Engineer: The site has a histidine that begins a run of three, set among helices near an aromatic patch. The target is a SnoaL-like domain-containing protein from Gammaproteobacteria, and the binder is a 77-residue minibinder.

Target sequence: MLSTLTHFHGAIGWKRRLLVLLAVVMAASSPLQADPAGNQAMAIQSGLDGEAARTAIAFQQALRDGNAETARRLLADDVYIYEGKGVERSADEYAHHHMPGDMAFLKSLSFTPLEHRVREAGDMAYSVAKTRLQGQYKGKDIDLISVETLVLARTGNGWKIVHIHWSHG

Starting binder: MSISDRGGPFGEVLSQIPDVDYFMDYYEFMLDSKSKAEKGIDREDNLKDMKLAESALDEMLEEMSEEELEEVRRRIQ

The predicted pose of the binder on its target:
């Protein structure tokens, strides 16, 4: 029953160390330590340079950080979220039913990205991702694969997530 | 709050923890939302999140045993 919060943002000197002017070091070993850098080098990735991809990544990170304000801003108010037999039909319903529990659960875990692909088609996009979640949560050992599909729509205020499908194993 | 209300991406795992532990996760989230709102950080959104979490907490309390209620009281003191 350990919080993994110490892993999460403990790399406070990270960026300054990387940018000190050791151009050779930056080319050789830059990202360092913290990251997810080491794990991302082995992940299957495509289409991650666009704004829809940045939205999907920001949403994933907001849940992991417990940043409810950012998570809700990236969801459409009438988002549909499907998982197992359940559905939420709005961001408010998600926040009431299980967003706090999801955030608390994710806070104690480490994340290994396995796959992330994003495709934009006009004003719509989809994001598909697989992530391995490992650690302990309230005394239980966790080792599972999270599978996520997001559908995003472009709005006047940027991309919003309009549909989520989650599964795990 | 019933087991079905613990859906979402991690519902199977979350449904296996004690109700009081799950309550405390919501309670901490509610307090964090309240604190952010009091500091003026995205006040409207954080007030909404605080109220939604408070509503979920009230529902959970209605389903708790007397032993669980006593444990909640001990933890939130």
């Amino acid at each position: 029953m350990l919080s993994t919060l110490t892993h999460f943002h403990g790399a406070i000197g990270w960026k300054r160390r990387l940018l000190v002017l050791l151009a050779v070091v930056m080319a050789a070993s830059s990202p360092l330590q913290a990251d997810p850098a080491g794990n991302q080098a082995m992940a299957i990735q495509s289409g991650l340079d666009g704004e829809a991809a940045r939205t999907a990544i920001a949403f994933q990170q907001a849940l992991r950080d417990g940043n409810a304000e950012t998570a809700r801003r990236l969801l459409a108010d009438d988002v549909y979220i499907y998982e197992g037999k359940g559905v939420e039909r709005s961001a408010d319903e998600y926040a009431h039913h299980h967003m706090p529990g999801d955030m608390a659960f994710l806070k104690s875990l480490s994340f290994t990205p396995l796959e992330h692909r994003v495709r934009e088609a006009g004003d719509m996009a989809y994001s598909v991702a697989k992530t391995r979640l490992q650690g302990q949560y309230k005394g239980k050992d966790i080792d599972l694969i999270s599978v996520e599909t997001l559908v995003l729509a472009r709005t006047g205020n940027g991309w919003k997530i309009v549909h989520i499908h989650w599964s795990h194993g | 709050m019933s087991i079905s209300d613990r859906g979402g991406p991690f519902g199977e795992v979350l449904s296996q923890i004690p109700d009081v532990d799950y309550f405390m996760d919501y309670y901490e989230f509610m307090l964090d939302s309240k604190s952010k709102a009091e500091k003026g950080i995205d006040r409207e959104d954080n007030l909404k999140d605080m109220k939604l979490a408070e509503s979920a907490l009230d529902e959970m309390l209605e389903e708790m045993s007397e032993e669980e209620l006593e444990e909640v009281r001990r933890r939130i003191q």

Analyst: That is the target's His96. Every structure and every shift in binding here comes from computation, not measurement.

Engineer: What do the binder replacements Leu14Tyr and Phe29Leu do together?

Analyst: Computed binding goes down sharply, and the complex cannot be modelled reliably. Leu14, in helix 1, rests on the target's Phe105 and Tyr137, while Phe29, in helix 2, covers its Ala68, Met99, Pro100 and Met103. Tyrosine may crowd the first patch, or leucine underfill the second.

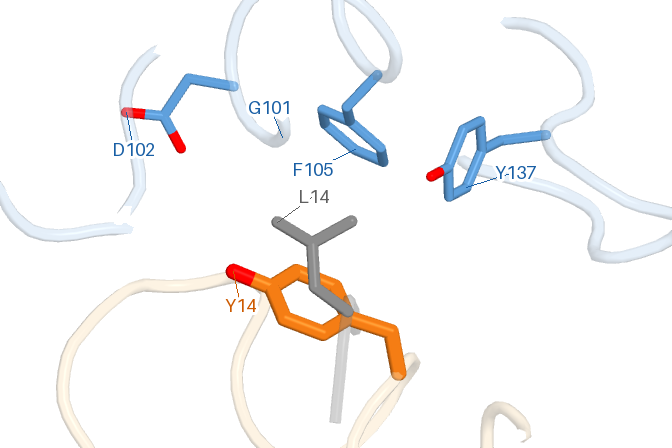
Leu14Tyr on the earlier pose, with the old side chain gray, the new one orange, and target residues including Phe105 and Tyr137 blue. Throughout, dashed lines are the polar contacts of just the one model drawn; the text follows the consensus of the predictions, so the two can differ.

Engineer: And Pro9Tyr, in the opening loop?

Analyst: Computed binding hardly moves. Proline lies against the target's Asp102 and Trp166. Tyrosine keeps both, reaches Leu106 and hydrogen-bonds to Ser146, while the backbone trades its bond to His168 for bonds to Glu83 and Asp102. The binder's Phe10 and Phe29 lose some contact, perhaps cancelling the gains.

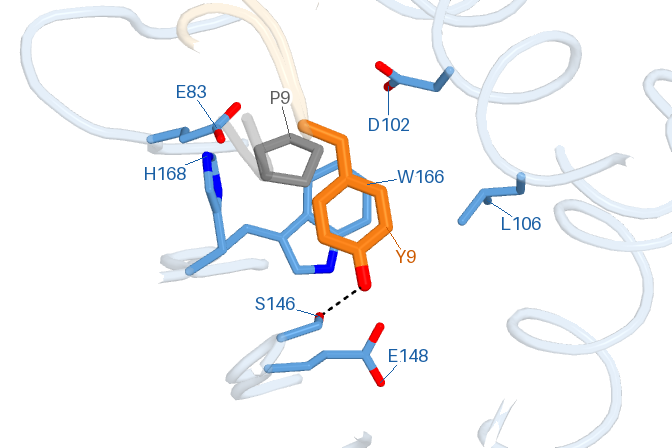
Pro9Tyr among the target's Asp102, Leu106, Ser146 and Trp166.

Engineer: What about Pro9Ala?

Analyst: This design is predicted to bind better and becomes the incumbent. Alanine still touches the target's Trp166, and its backbone bonds to Asp102 instead of His168. Replacing proline frees a backbone NH; tyrosine does that too, so alanine's advantage may be doing so with little bulk.

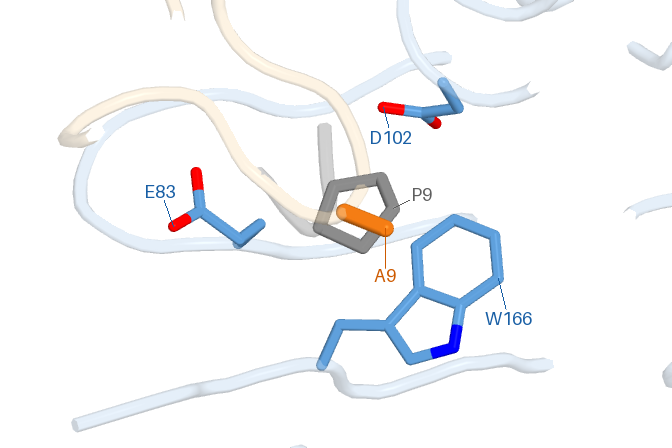
Pro9Ala beside the target's Glu83, Asp102 and Trp166.

Engineer: With Ala9 in place, how do Met1Val, Tyr22His and Lys48Thr fare?

Analyst: Far worse in predicted binding, with no dependable placement. Met1 leans on the target's His97, Tyr22 grazes that region, and Lys48, in helix 3, forms a salt bridge with the target's Asp92. Threonine cannot supply that charge, though any of the replacements could be responsible.

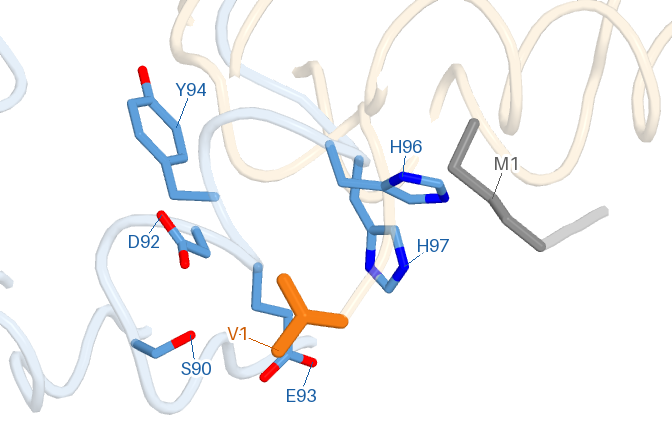
Met1Val on the earlier pose, near the target's His96 and His97.

Engineer: Glu59Gln alone?

Analyst: Computed binding falls steeply, and the pose becomes uncertain. In the incumbent, Glu59 of helix 3 only brushes the target's His96. Glutamine is similar in size but neutral, so charge may matter, though so faint a contact does not explain the loss.

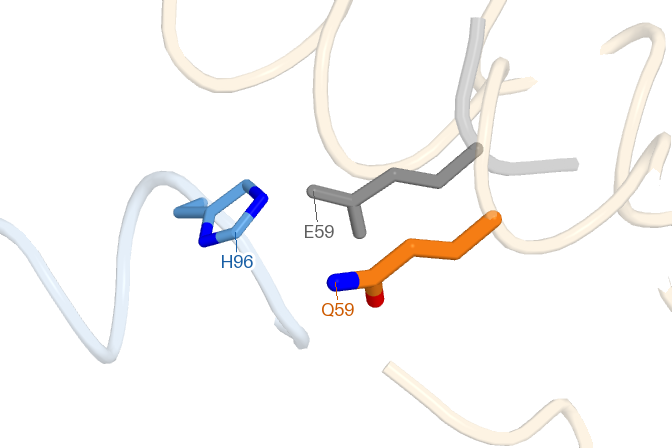
Glu59Gln beside the target's His96.

Engineer: And Lys48Glu?

Analyst: It is predicted to bind far worse, without a trustworthy pose. Lys48 sits near the target's Arg72, a like charge, but pairs with Asp92. Glutamate might suit the arginine, yet it would repel the aspartate, which suggests that the Asp92 pairing matters more.

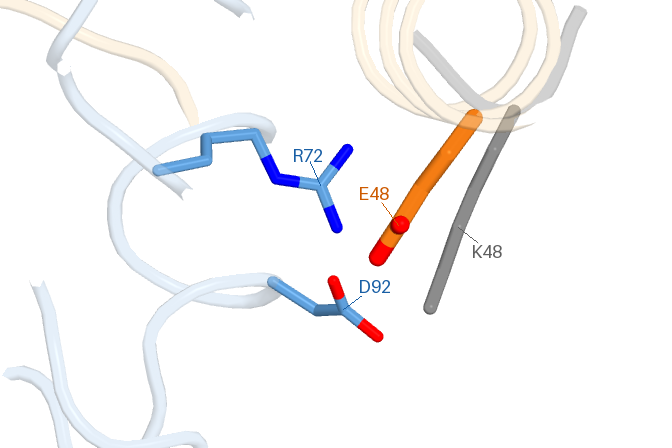
Lys48Glu on the earlier pose, with the target's Arg72 and Asp92.

Engineer: What comes of Ala9Ser, Leu14Val and Glu66Asp?

Analyst: A large drop in computed binding, and no reliable complex. Serine adds polarity beside the target's Trp166, and valine may be too short for Leu14's contacts with Gly101, Phe105 and Tyr137. The binder's Glu66, in helix 4, has no lasting target contact. The effects cannot be separated.

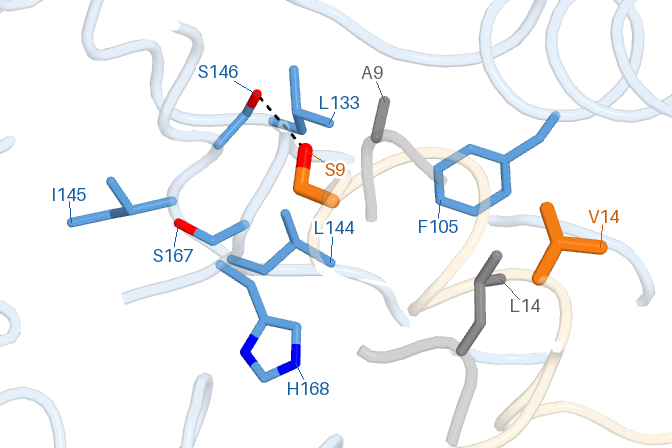
Ala9Ser and Leu14Val, with target residues including Phe105, Leu133 and His168.

Engineer: How about Ile3Leu, Ala56Gly and Glu66Arg?

Analyst: Computed binding goes down. Binder positions 3 and 66 make no stable target contact before or after, and position 56 skims the target's His96 either way. The contacts offer no explanation, although glycine could loosen helix 3.

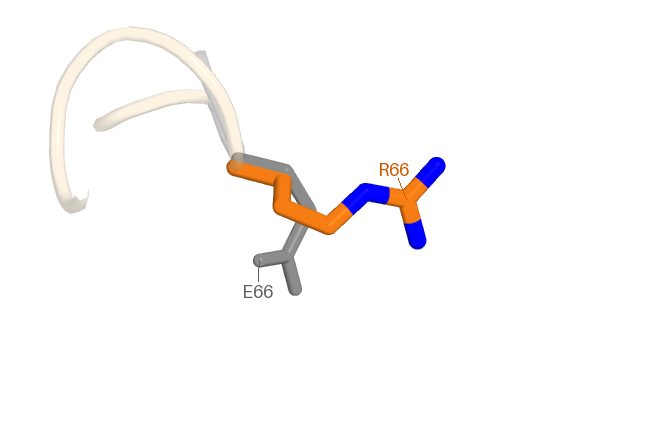
Glu66Arg, with no target residue close enough to draw.

Engineer: Asp45Ile with Ser55Lys, both in helix 3?

Analyst: Computed binding goes up, making this the incumbent. Asp45 sits close to the target's Glu69, negative against negative; isoleucine removes that repulsion and nestles against Glu69 and Arg72. Lys55 lies along the target's His96, which serine scarcely reaches. The binder's Lys36 also gains a bond to the target's Gly66 backbone. Either replacement, or both, could account for the gain.

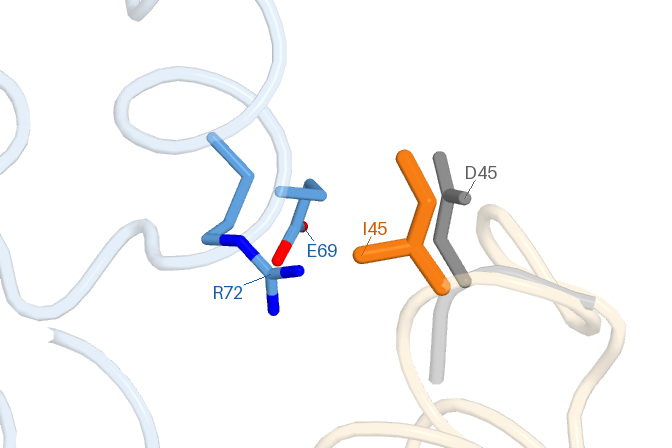
Asp45Ile against the target's Glu69 and Arg72.

Engineer: From there, Lys55Arg and Leu61Glu?

Analyst: The pair is predicted to bind much worse, and its placement is unclear. Arginine puts a broader group where Lys55 meets the target's His96. Glutamate puts a charge where Leu61, also in helix 3, touches the target's Leu5. Either could be a poor fit.

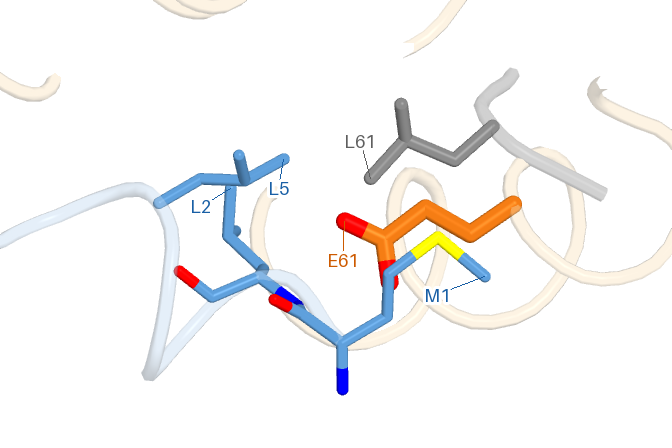
Leu61Glu on the earlier pose, near the target's Met1, Leu2 and Leu5.

Engineer: What do Pro18Ser and Asp49Leu give?

Analyst: Essentially unchanged computed binding. Binder position 18, in a loop, stays clear of the target. In helix 3, Asp49's salt bridge to the target's Arg72 gives way to a nonpolar contact with Ala68. The pose shifts, bringing the binder's Val13 onto the target's Ile142 but costing the opening loop backbone bonds. It looks like an even trade.

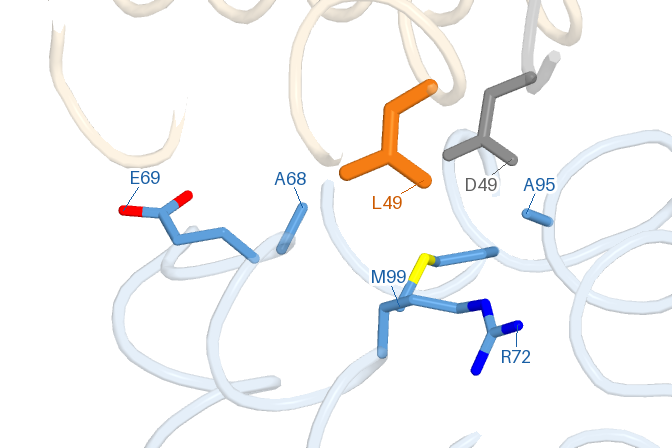
Asp49Leu near the target's Ala68 and Arg72.

Engineer: And Asp42Leu with Leu52Met?

Analyst: Predicted binding suffers badly. Asp42, in the loop before helix 3, bridges to the target's Arg73 despite sitting near Glu69; leucine loses the bridge and hardly reaches Glu69. Met52 keeps Leu52's contact with the target's His96 but not Asp92. New hydrogen bonds to His96 elsewhere apparently fail to compensate.

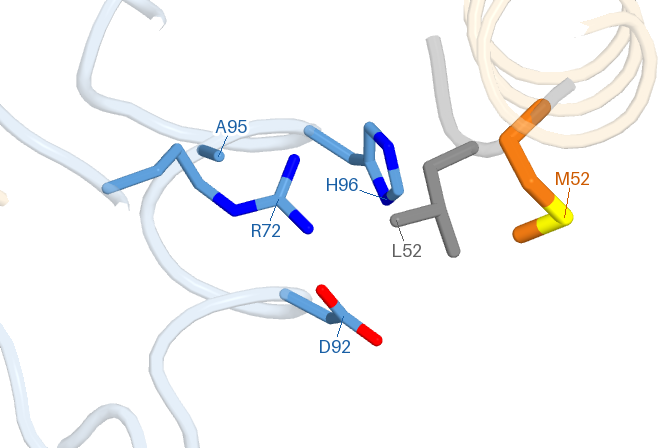
Leu52Met near the target's Asp92, Ala95 and His96.

Engineer: What happens with Leu14Ile, Tyr26Trp and Ala56Gln?

Analyst: Computed binding plunges, leaving no credible pose. Tyr26, in helix 2, rests on the target's His97 and Pro100 and bonds to the His97 backbone; tryptophan is larger and lacks the hydroxyl. Isoleucine changes the shape facing the target's Phe105, and glutamine adds bulk near His96. No single cause is isolated.

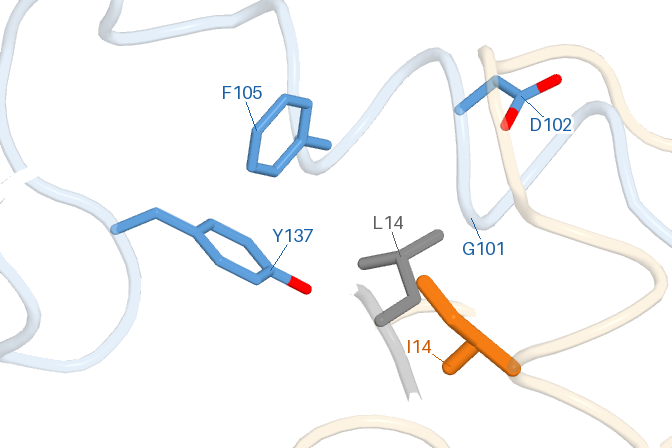
Leu14Ile on the earlier pose, by the target's Phe105 and Tyr137.

Engineer: Pro18Ser by itself?

Analyst: It is predicted to bind about as well as the incumbent. Neither side chain engages the target, and the binder's Asp5 and Gly8 lose backbone bonds to the target's His98 at no evident cost. This suggests Asp49Leu is also roughly neutral in the earlier pair.

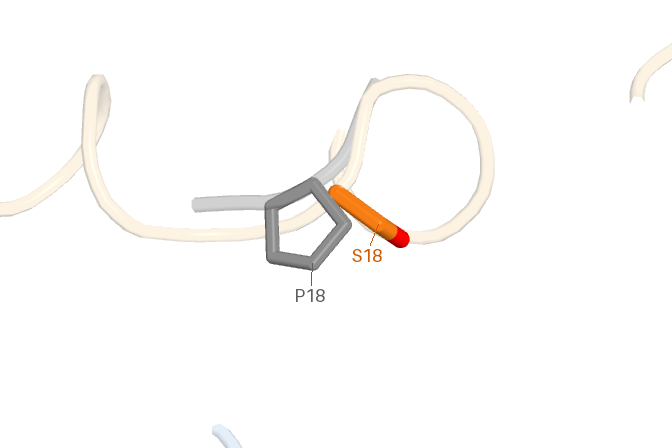
Pro18Ser, with no target residue within drawing range.

Engineer: Gly8Asn and Leu61Met?

Analyst: That design is predicted to bind worse. Gly8's backbone bonds to the target's His98, whereas asparagine only grazes His168, and the pose moves. Met61 preserves the contact with the target's Leu5. The loop may need glycine's flexibility, but the pairing leaves that unproven.

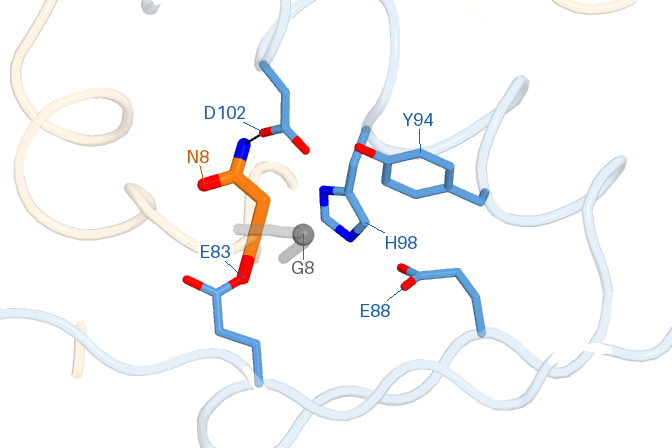
Gly8Asn near the target's Glu83, His98 and Asp102.

Engineer: How do Gly11Asn, Asp25Leu and Lys48Arg turn out?

Analyst: Computed binding goes far down, with no convincing arrangement. Asp25, in helix 2, hydrogen-bonds to the target's Tyr137 and pairs with Lys138; leucine can do neither. Asparagine adds a side chain to helix 1 near the target's Glu83 and His168, and arginine keeps the charge facing Asp92 but alters its shape. Losing Asp25 is a plausible cause, though not an isolated one.

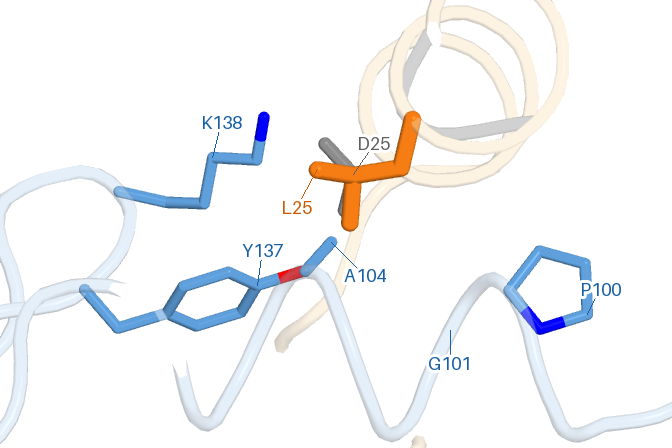
Asp25Leu on the earlier pose, by the target's Ala104, Tyr137 and Lys138.

Engineer: And Ser33Ala, Asp49Leu and Leu57Ala?

Analyst: Computed binding rises, and this design becomes the incumbent. Leu49 again exchanges the bridge to the target's Arg72 for contact with Ala68. The pose shifts: Ala9's backbone bonds to the target's Glu83 instead of Asp102, and Tyr26 reaches Gly101. Neither new alanine holds a target contact, but since Leu49 looks neutral earlier, they may help indirectly through helices 2 and 3.

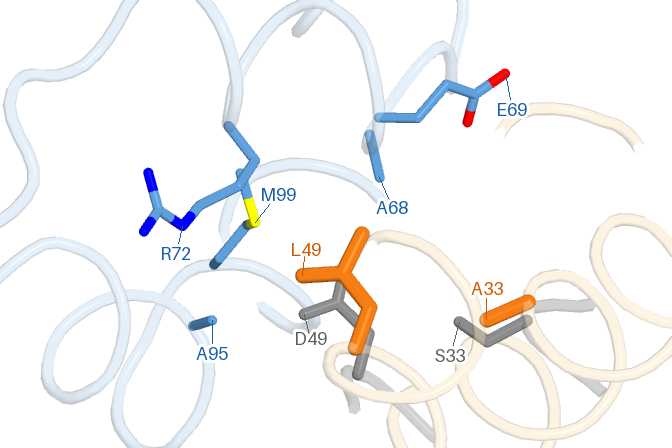
Asp49Leu and Ser33Ala, with the target's Ala68, Glu69 and Arg72.

Engineer: Which design is best overall?

Analyst: That last one, carrying Pro9Ala, Ser33Ala, Asp45Ile, Asp49Leu, Ser55Lys and Leu57Ala. Its interface is confidently modelled, and it is predicted to bind far better than the start.

Final binder: MSISDRGGAFGEVLSQIPDVDYFMDYYEFMLDAKSKAEKGIDREINLKLMKLAEKAADEMLEEMSEEELEEVRRRIQ

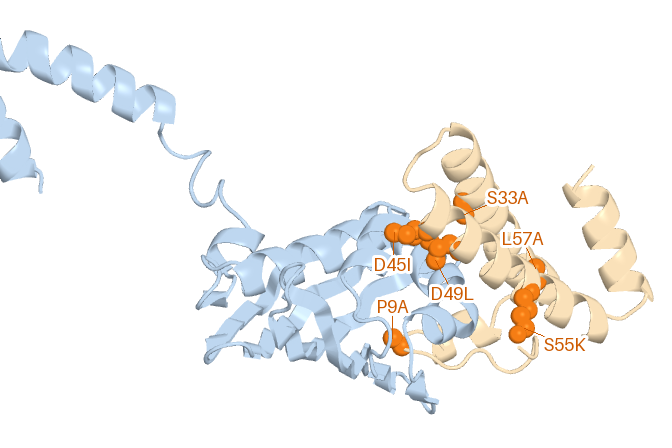
The final complex, with the target pale blue, the binder pale orange, and side chains that differ from the start as orange spheres.

Engineer: So what does this target want from a binder?

Analyst: The predictions favor a small residue at binder position 9 against the target's Trp166, with Phe10, Val13 and Leu14 covering its Phe105. They favor keeping Tyr26 and Phe29 around the target's Pro100, and Leu52, Lys55 and Glu59 along its His96. Nonpolar Ile45 and Leu49 fit the stretch from the target's Ala68 to Arg72. The binder's charges pair up: Asp25 with Lys138, Lys36 with Glu69, Asp42 with Arg73, and Lys48 with Asp92.

The clearest things to avoid are reversing the charge of the binder's Lys48 and neutralizing Glu59, each of which sharply lowers computed binding alone. Replacing Gly8, Leu14, Asp25, Tyr26, Phe29, Asp42 or Leu52 also looks risky, though that evidence comes only from combined replacements.